Recognition of an HxlR Family Regulator by a Helical Minibinder

A loop tryptophan, next to a lysine and just ahead of a leucine-rich helix, was the landmark of this site on a DNA-binding HxlR family transcriptional regulator. Facing it was a minibinder of 63 residues. All structures and effects described here came from comparing computed predictions, not from measurement.

Target sequence: MKVIKDENLPDKEACAGSLKNVIDALYVLNGKWKLALILSLVQSSKRFNEIQQELTGISAKVLAKELKDLELNDFIKRNVYPTTPVSIIYEATGYSRTLKNVLGELSAWGEQHREKVKQSMRKQS

Starting binder: GWIAEALRSGELTKEQLRDAAAVILRLRRADNEEDVRSGEISREEAEGIEATLRNLFDSLLNQ

The predicted pose of the binder on its target:
């Protein structure tokens, strides 16, 4: 029988799952172009060439790869319209709203840290 | 987009977005500088990536 306290120390499976969640959240922040792509498409849906023009310096090969990766992770959606010729429009999904929580938590943590530093400085003065 | 909605509703303030942007841009710069040092990207590519992201954040903050 494993002796792991639920409140203080998660079991090995729960710990591995939490790390995977953190790694997944950091995936977008660590990518060279991933966050920029999401922010661009949150502003408006766009065609491939429009995205490439906005993201100065991205190659078509890298852009195609990053869009495919973001689609697989449900951050963006590729819409195919039956026009002549076929129209392909990229847009941010509703799932991309989960980044709001990340932005908010980063700001909250930064505020807590600034307050701790201010308190330390007052004690030294 | 949803960022604009969050800013209007107060679920996200401009100050919060600005703070997050500053952190994200610092992290991006640090990674890019390491990648330039290793030769993975050029300095021009690193500057383009950073400038693009900064411009997108500025656009959202000036809505």
């Amino acid at each position: 029988m494993k002796v792991i306290k639920d409140e203080n120390l998660p079991d090995k499976e729960a710990c591995a799952g939490s790390l995977k969640n953190v790694i997944d959240a950091l995936y977008v922040l660590n990518g060279k172009w991933k966050l920029a792509l999401i922010l661009s498409l949150v502003q408006s849906s766009k065609r491939f060439n429009e995205i490439q023009q906005e993201l100065t310096g991205i190659s078509a090969k890298v852009l195609a790869k990053e869009l495919k990766d973001l689609e697989l992770n449900d951050f963006i959606k590729r819409n195919v319209y039956p026009t002549t010729p076929v129209s392909i429009i990229y847009e941010a999904t509703g799932y991309s709203r989960t980044l709001k929580n990340v932005l908010g938590e980063l700001s909250a943590w930064g505020e807590q840290h600034r307050e701790k530093v201010k308190q330390s400085m007052r004690k030294q003065s | 987009g949803w960022i604009a909605e969050a800013l209007r509703s107060g679920e996200l303030t401009k100050e919060q977005l600005r703070d997050a942007a500053a952190v994200i841009l610092r992290l991006r710069r640090a990674d890019n500088e390491e990648d330039v040092r290793s030769g993975e990207i050029s300095r021009e590519e690193a500057e383009g990536i950073e400038a693009t992201l900064r411009n997108l954040f500025d656009s959202l903050l000036n809505q």

In the starting model, binder helix 1 laid Trp2 against the target's Val42 and Leu99. Helix 2 ran past target Ser107 and Leu103 toward Leu29, and helix 3 covered target Trp33, Leu35, Ala36 and Leu39. This design was the first lead, and each candidate was made from the current lead and compared with it.

1. The first candidate combined Glu11→Met and Asp31→Pro. Glu11, in a binder loop, had formed a salt bridge with target Lys100, while Asp31 in helix 2 had grazed target Asn30. The pair was predicted to worsen binding greatly and was dropped. No reliable complex emerged. Methionine could not replace the charge, and proline may have disrupted the helix.

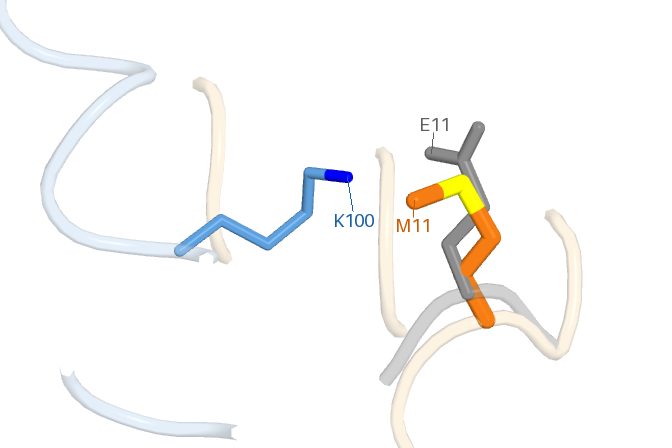
Glu11→Met near target Lys100, overlaid on the earlier pose, with the old side chain gray, the new one orange and target residues blue. Only one of the repeated predictions is pictured each time, with dashes for its possible hydrogen bonds; the discussion ignores those that don't recur across predictions.

2. Asp31→Gln altered the light contact with target Asn30, and Leu60→Phe enlarged a helix 3 residue that had rested against target Gln43. With these mutations made, predicted recognition improved, and the candidate became the current lead. Gln31 hydrogen-bonded to Asn30, and Phe60 reached target Leu39 as well as Gln43. Binder Arg28 gained a hydrogen bond to the target's Gly31 backbone, and binder Glu45 one to Trp33, although binder Thr52 lost contact with that tryptophan. The longer reach of either new side chain may have helped.

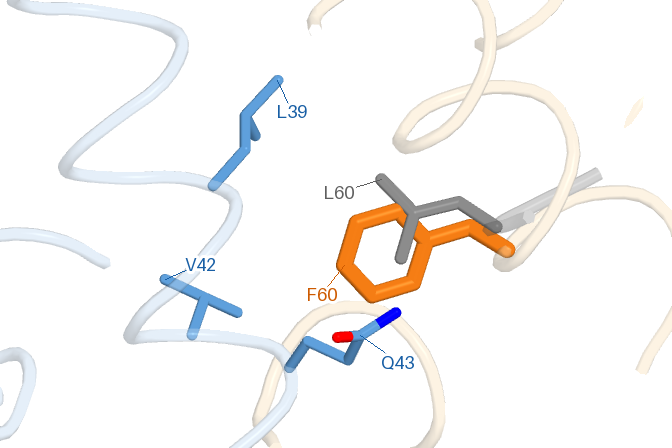
Leu60→Phe with target Leu39, Val42 and Gln43.

3. Glu5→His replaced the helix 1 salt-bridge partner of target Arg97, and Leu53→Lys replaced a helix 3 residue seated on target Leu35 and Ala36. This sequence was expected to bind far more loosely and was set aside. It could not be placed with confidence. A charge against nonpolar side chains was probably costly, as losing the salt bridge may also have been.

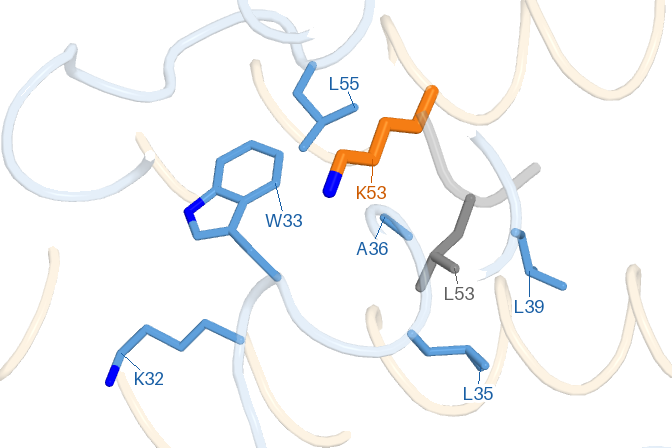
Leu53→Lys overlaid on the earlier pose, with target Leu35, Ala36 and Leu39.

4. Glu5→Tyr came with Ile49→Phe. The glutamate had paired with target Arg97, and the isoleucine, in helix 3, had lain against target Lys32 and Trp33. Together they worsened modelled binding severely, and the lead stood. The binding position became uncertain, perhaps because a rigid ring fitted poorly against the target loop, or because tyrosine offered Arg97 no charge.

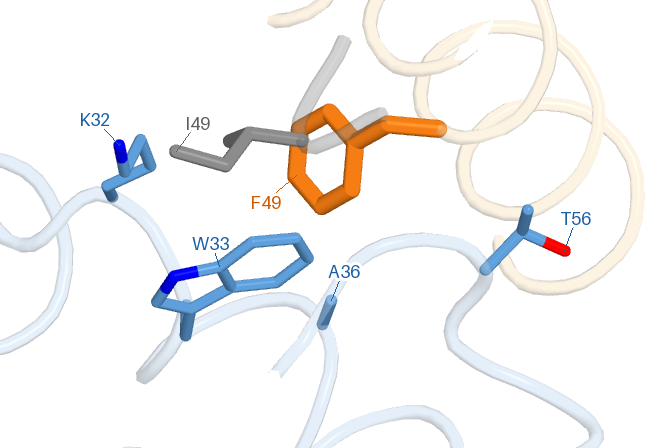
Ile49→Phe with target Lys32, Trp33, Ala36 and Thr56.

5. Next came Asp19→Asn and Thr52→Ser. Asp19 in helix 2 had hydrogen-bonded to target Ser107 and paired with Arg114; Thr52 in helix 3 had touched target Leu55 and bonded to the backbone of Glu54 and Thr56. Once both were changed, computed recognition improved, giving a new lead. Asn19 still touched Ser107 and now hydrogen-bonded to Arg114, while Ser52 kept the Leu55 and Thr56 contacts. Binder Glu11 added a salt bridge to target Arg97 and packing against Lys100, and binder Val23 met target Leu106. The benefit may thus have come from a small resettling of the interface.

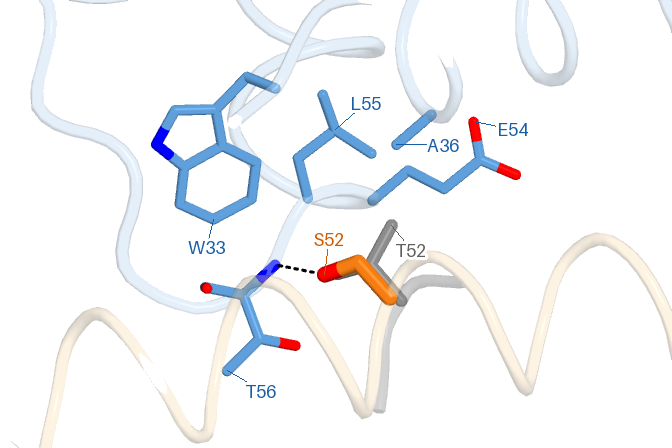
Thr52→Ser with target Trp33, Glu54, Leu55 and Thr56.

6. Glu11→Gln neutralized the partner of target Arg97 and Lys100, and Ala20→Thr enlarged a helix 2 residue lying against target Leu103 and Ser107. The sequence containing both was predicted to bind much more weakly and was not kept. No dependable arrangement was found. Glutamine preserved size but not charge, and branched threonine may have crowded the target helix.

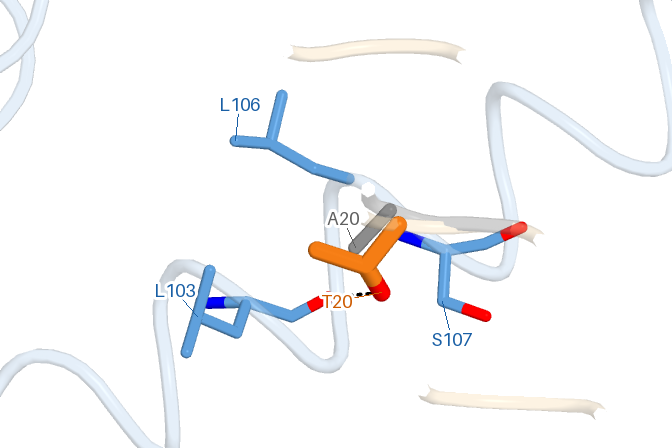
Ala20→Thr with target Leu103, Leu106 and Ser107.

7. Ala20→Gly removed the methyl group facing target Leu103 and Ser107, while Glu45→Met changed a helix 3 residue that had only brushed target Trp33. The combination sharply worsened predicted binding and was discarded. The model could not settle on a complex. Glycine plausibly cost both packing and helix stability, though the methionine's share was unknown.

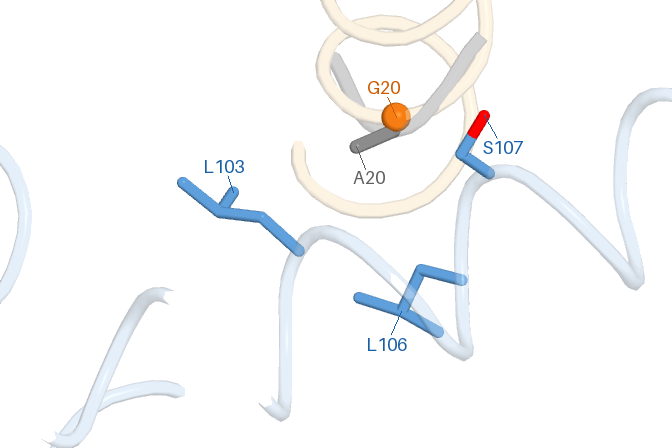
Ala20→Gly overlaid on the earlier pose, with target Leu103, Leu106 and Ser107.

8. Gly1→Trp was paired with Phe60→Leu. The binder's terminal glycine had skimmed target Val42 and Gln43, and Phe60 had covered both, along with Leu39. With these changes, modelled recognition deteriorated greatly, and the lead was retained. No trustworthy placement resulted. Because the starting design had docked with Leu60, the bulky tryptophan was a reasonable suspect, although the smaller leucine may have contributed.

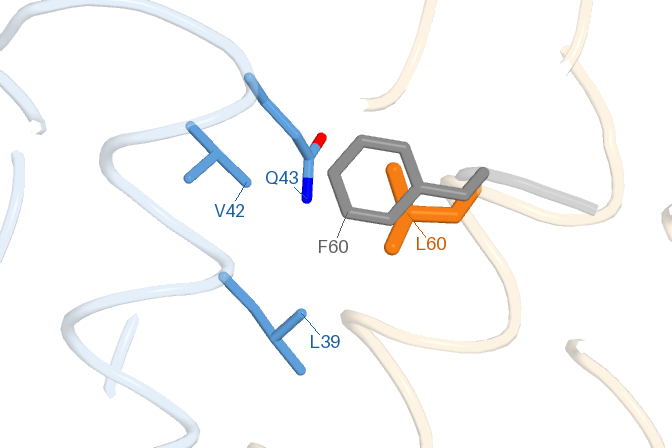
Phe60→Leu with target Leu39, Val42 and Gln43.

9. Glu11→Trp and Gln31→Tyr put aromatic rings where the binder had made salt bridges to target Arg97 and Lys100 and a hydrogen bond to Asn30. This sequence was computed to bind far more loosely and was dropped. Trp11 lay against target Leu103, with a backbone hydrogen bond to Lys100, and Tyr31 rested on Asn30. Binder Trp2 lost its bond to target Ser96, and Phe60 its contact with target Val42. The new packing apparently did not repay the lost interactions, even though binder Glu15 no longer sat near the like charge of target Glu111.

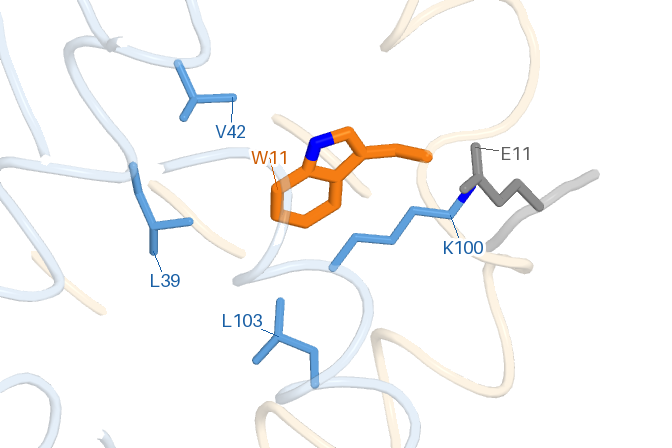
Glu11→Trp with target Lys100 and Leu103, the earlier binder overlaid on the new pose.

10. Ser52→Asp and Leu53→Gln changed neighbours in helix 3. The serine had touched target Leu55 and bonded to the Thr56 backbone, and the leucine had met target Leu35 and Ala36. The pair was predicted to impair binding heavily and was not adopted. Its docking was unresolved. Aspartate may have been hard to shield from water, and glutamine was probably too polar for the leucine's patch.

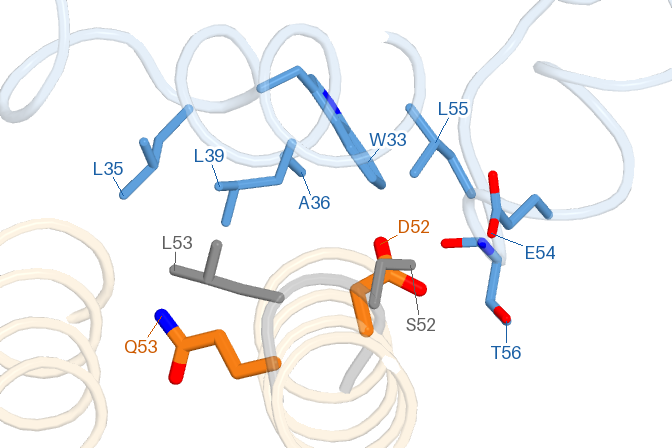
Ser52→Asp and Leu53→Gln overlaid on the earlier pose, with target Leu35, Ala36, Leu55 and Thr56.

11. Glu11→Val replaced the acid facing target Arg97 and Lys100, and Phe60→Ile replaced the ring over target Leu39, Val42 and Gln43. When both were made, expected recognition fell steeply, leaving the lead unchanged. No clear binding mode remained. Loss of charge at position 11 was again a likely factor, and isoleucine may have lacked the ring's reach.

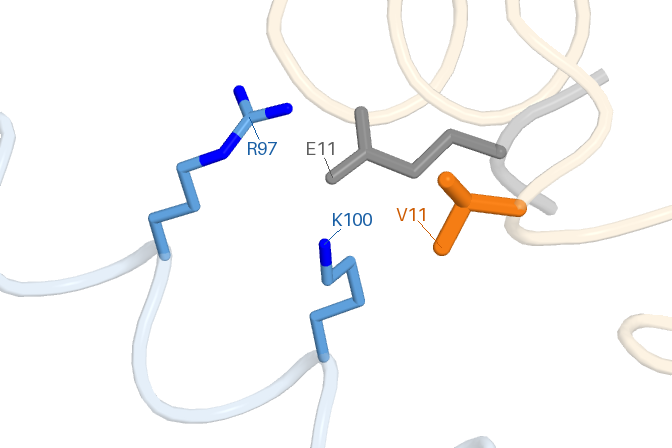
Glu11→Val overlaid on the earlier pose, with target Arg97 and Lys100.

12. Gln16→Ser and Asn19→Ile altered helix 2 where it met target Ser107. Gln16 had also made a backbone hydrogen bond with that serine, and Asn19 had bonded to target Arg114. The resulting sequence was predicted to bind much less tightly and was set aside. Its contacts could not be assigned reliably. Isoleucine probably suited these polar partners poorly, and the shorter serine may have given up packing.

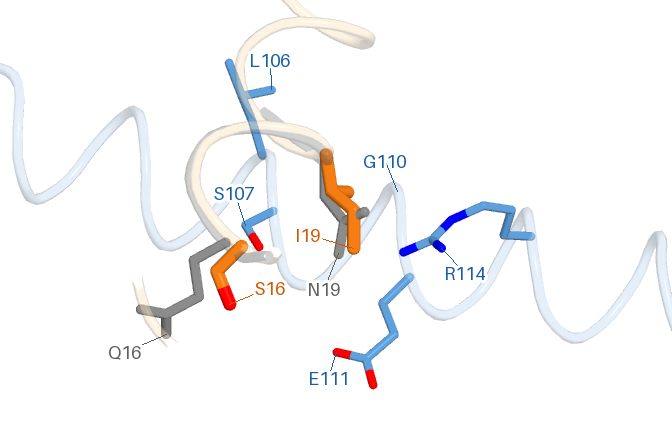
Gln16→Ser and Asn19→Ile overlaid on the earlier pose, with target Ser107, Glu111 and Arg114.

13. Gln31→Ala removed the side chain bonded to target Asn30, and Glu34→Arg reversed a helix 2 charge that had no lasting target contact. The pair improved predicted binding and was carried into the current lead. Neither new residue engaged the target steadily. Binder Glu15 was no longer close to target Glu111, and binder Val23 lost contact with target Leu106. The contacts did not clearly explain the gain; reduced repulsion or a steadier helix was possible.

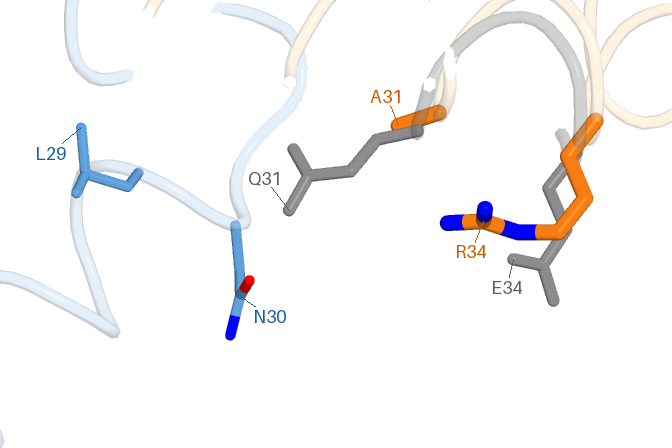
Gln31→Ala and Glu34→Arg with target Leu29 and Asn30.

14. Leu17→Lys changed a helix 2 residue at the fringe of target Leu103, and Phe60→Tyr added a hydroxyl to the ring on target Leu39, Val42 and Gln43. With both in place, computed recognition deteriorated severely, and neither was kept. The model found no convincing fit. Lysine may have disturbed the binder's own packing, or the hydroxyl may have lacked a partner.

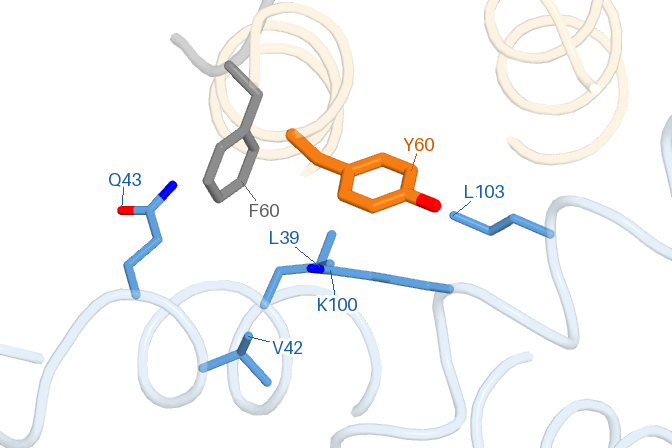
Phe60→Tyr with target Leu39, Val42 and Gln43.

15. Glu5→Tyr and Asn19→Ile were now combined, replacing the binder's salt bridge to target Arg97 and its amide hydrogen-bonded to target Ser107. The sequence carrying them was expected to bind far more weakly, and the lead held. Its position on the target was uncertain. Both mutations had appeared in earlier setbacks, suggesting that the polar contacts mattered, but neither had been tested alone.

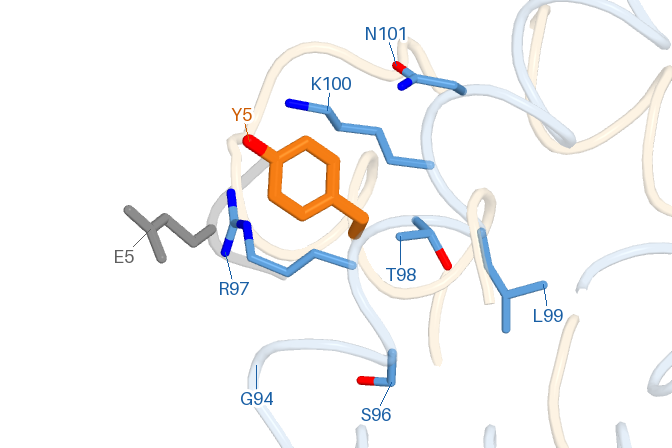
Glu5→Tyr overlaid on the earlier pose, with target Ser96, Arg97 and Lys100.

16. Glu5→Leu removed the acid paired with target Arg97, and Ala20→Lys lengthened the side chain resting on target Leu103. This combination greatly worsened modelled binding and was discarded. No well-defined complex was obtained. Besides the missing salt bridge, a long, charged side chain probably fitted badly where the helices approached closely.

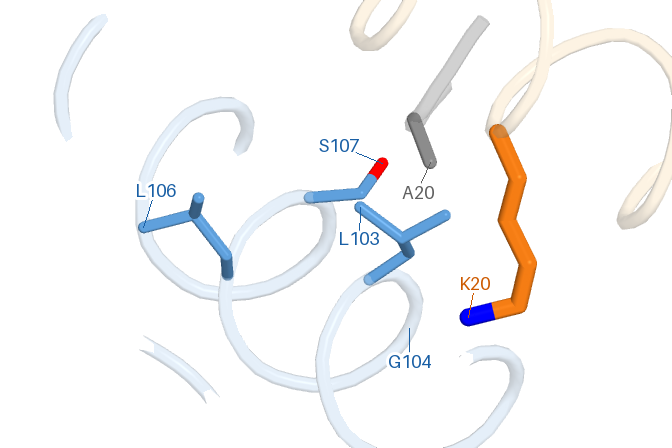
Ala20→Lys with target Leu103, Gly104, Leu106 and Ser107.

17. Ala20→Pro changed the same contact with target Leu103, while Leu56→Met replaced a helix 3 residue nestled against target Ala36, Leu39 and Ser40. With these mutations, predicted recognition declined sharply, and the lead remained. The binder could not be positioned reliably. Proline likely distorted helix 2, so little could be concluded about methionine.

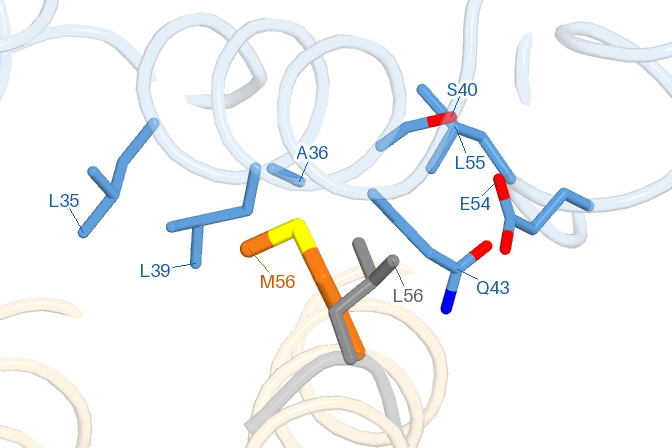
Leu56→Met overlaid on the earlier pose, with target Ala36, Leu39 and Ser40.

The best design was candidate 13, predicted to bind far better than the start. It carried Asp19→Asn, Asp31→Ala (by way of glutamine), Glu34→Arg, Thr52→Ser and Leu60→Phe.

Final binder: GWIAEALRSGELTKEQLRNAAAVILRLRRAANERDVRSGEISREEAEGIEASLRNLFDSFLNQ

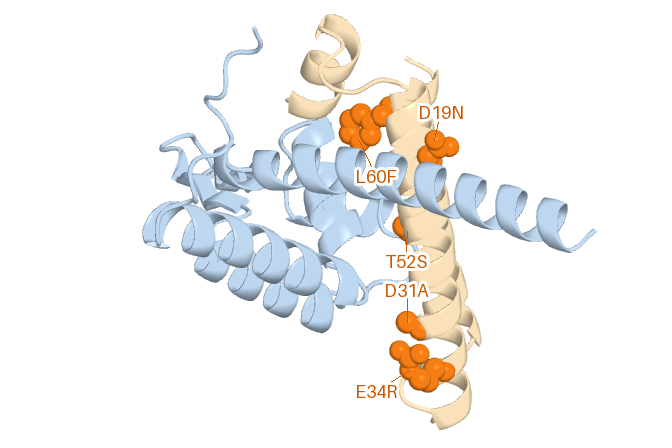
The whole final complex, with the target pale blue, the binder pale orange and side chains that differ from the start as orange spheres.

The predictions favored a nonpolar centre. Binder Ile24, Leu53, Leu56 and Phe57 covered the target surface around Leu35, Ala36 and Leu39, and Phe60 extended that cover to Val42 and Gln43. Binder Ile49 lay against target Lys32 and Trp33, Trp2 between target Val42 and Leu99, and the small, helix-forming Ala20 against target Leu103.

Around this centre, the favored design matched the target's polar groups. Binder Glu5 and Glu11 faced the basic patch of Arg97 and Lys100, and binder Asp35 and Glu40 paired with target Lys32. Hydrogen bonds ran from binder Asn19 to Ser107, Glu45 to Trp33, and Arg28 and Ser52 to the target's loop backbones. Position 31 needed no steady contact.

The predictions disfavored candidates that removed the acid at binder position 5 or 11, replaced Ala20, made position 53 polar, or put isoleucine at 19, phenylalanine at 49 or proline in helix 2. Those exchanging Phe60 for leucine, isoleucine or tyrosine also fared poorly. Because mutations always came in pairs, each preference remained an inference, best supported at positions 5, 11 and 20, where varied replacements pointed the same way.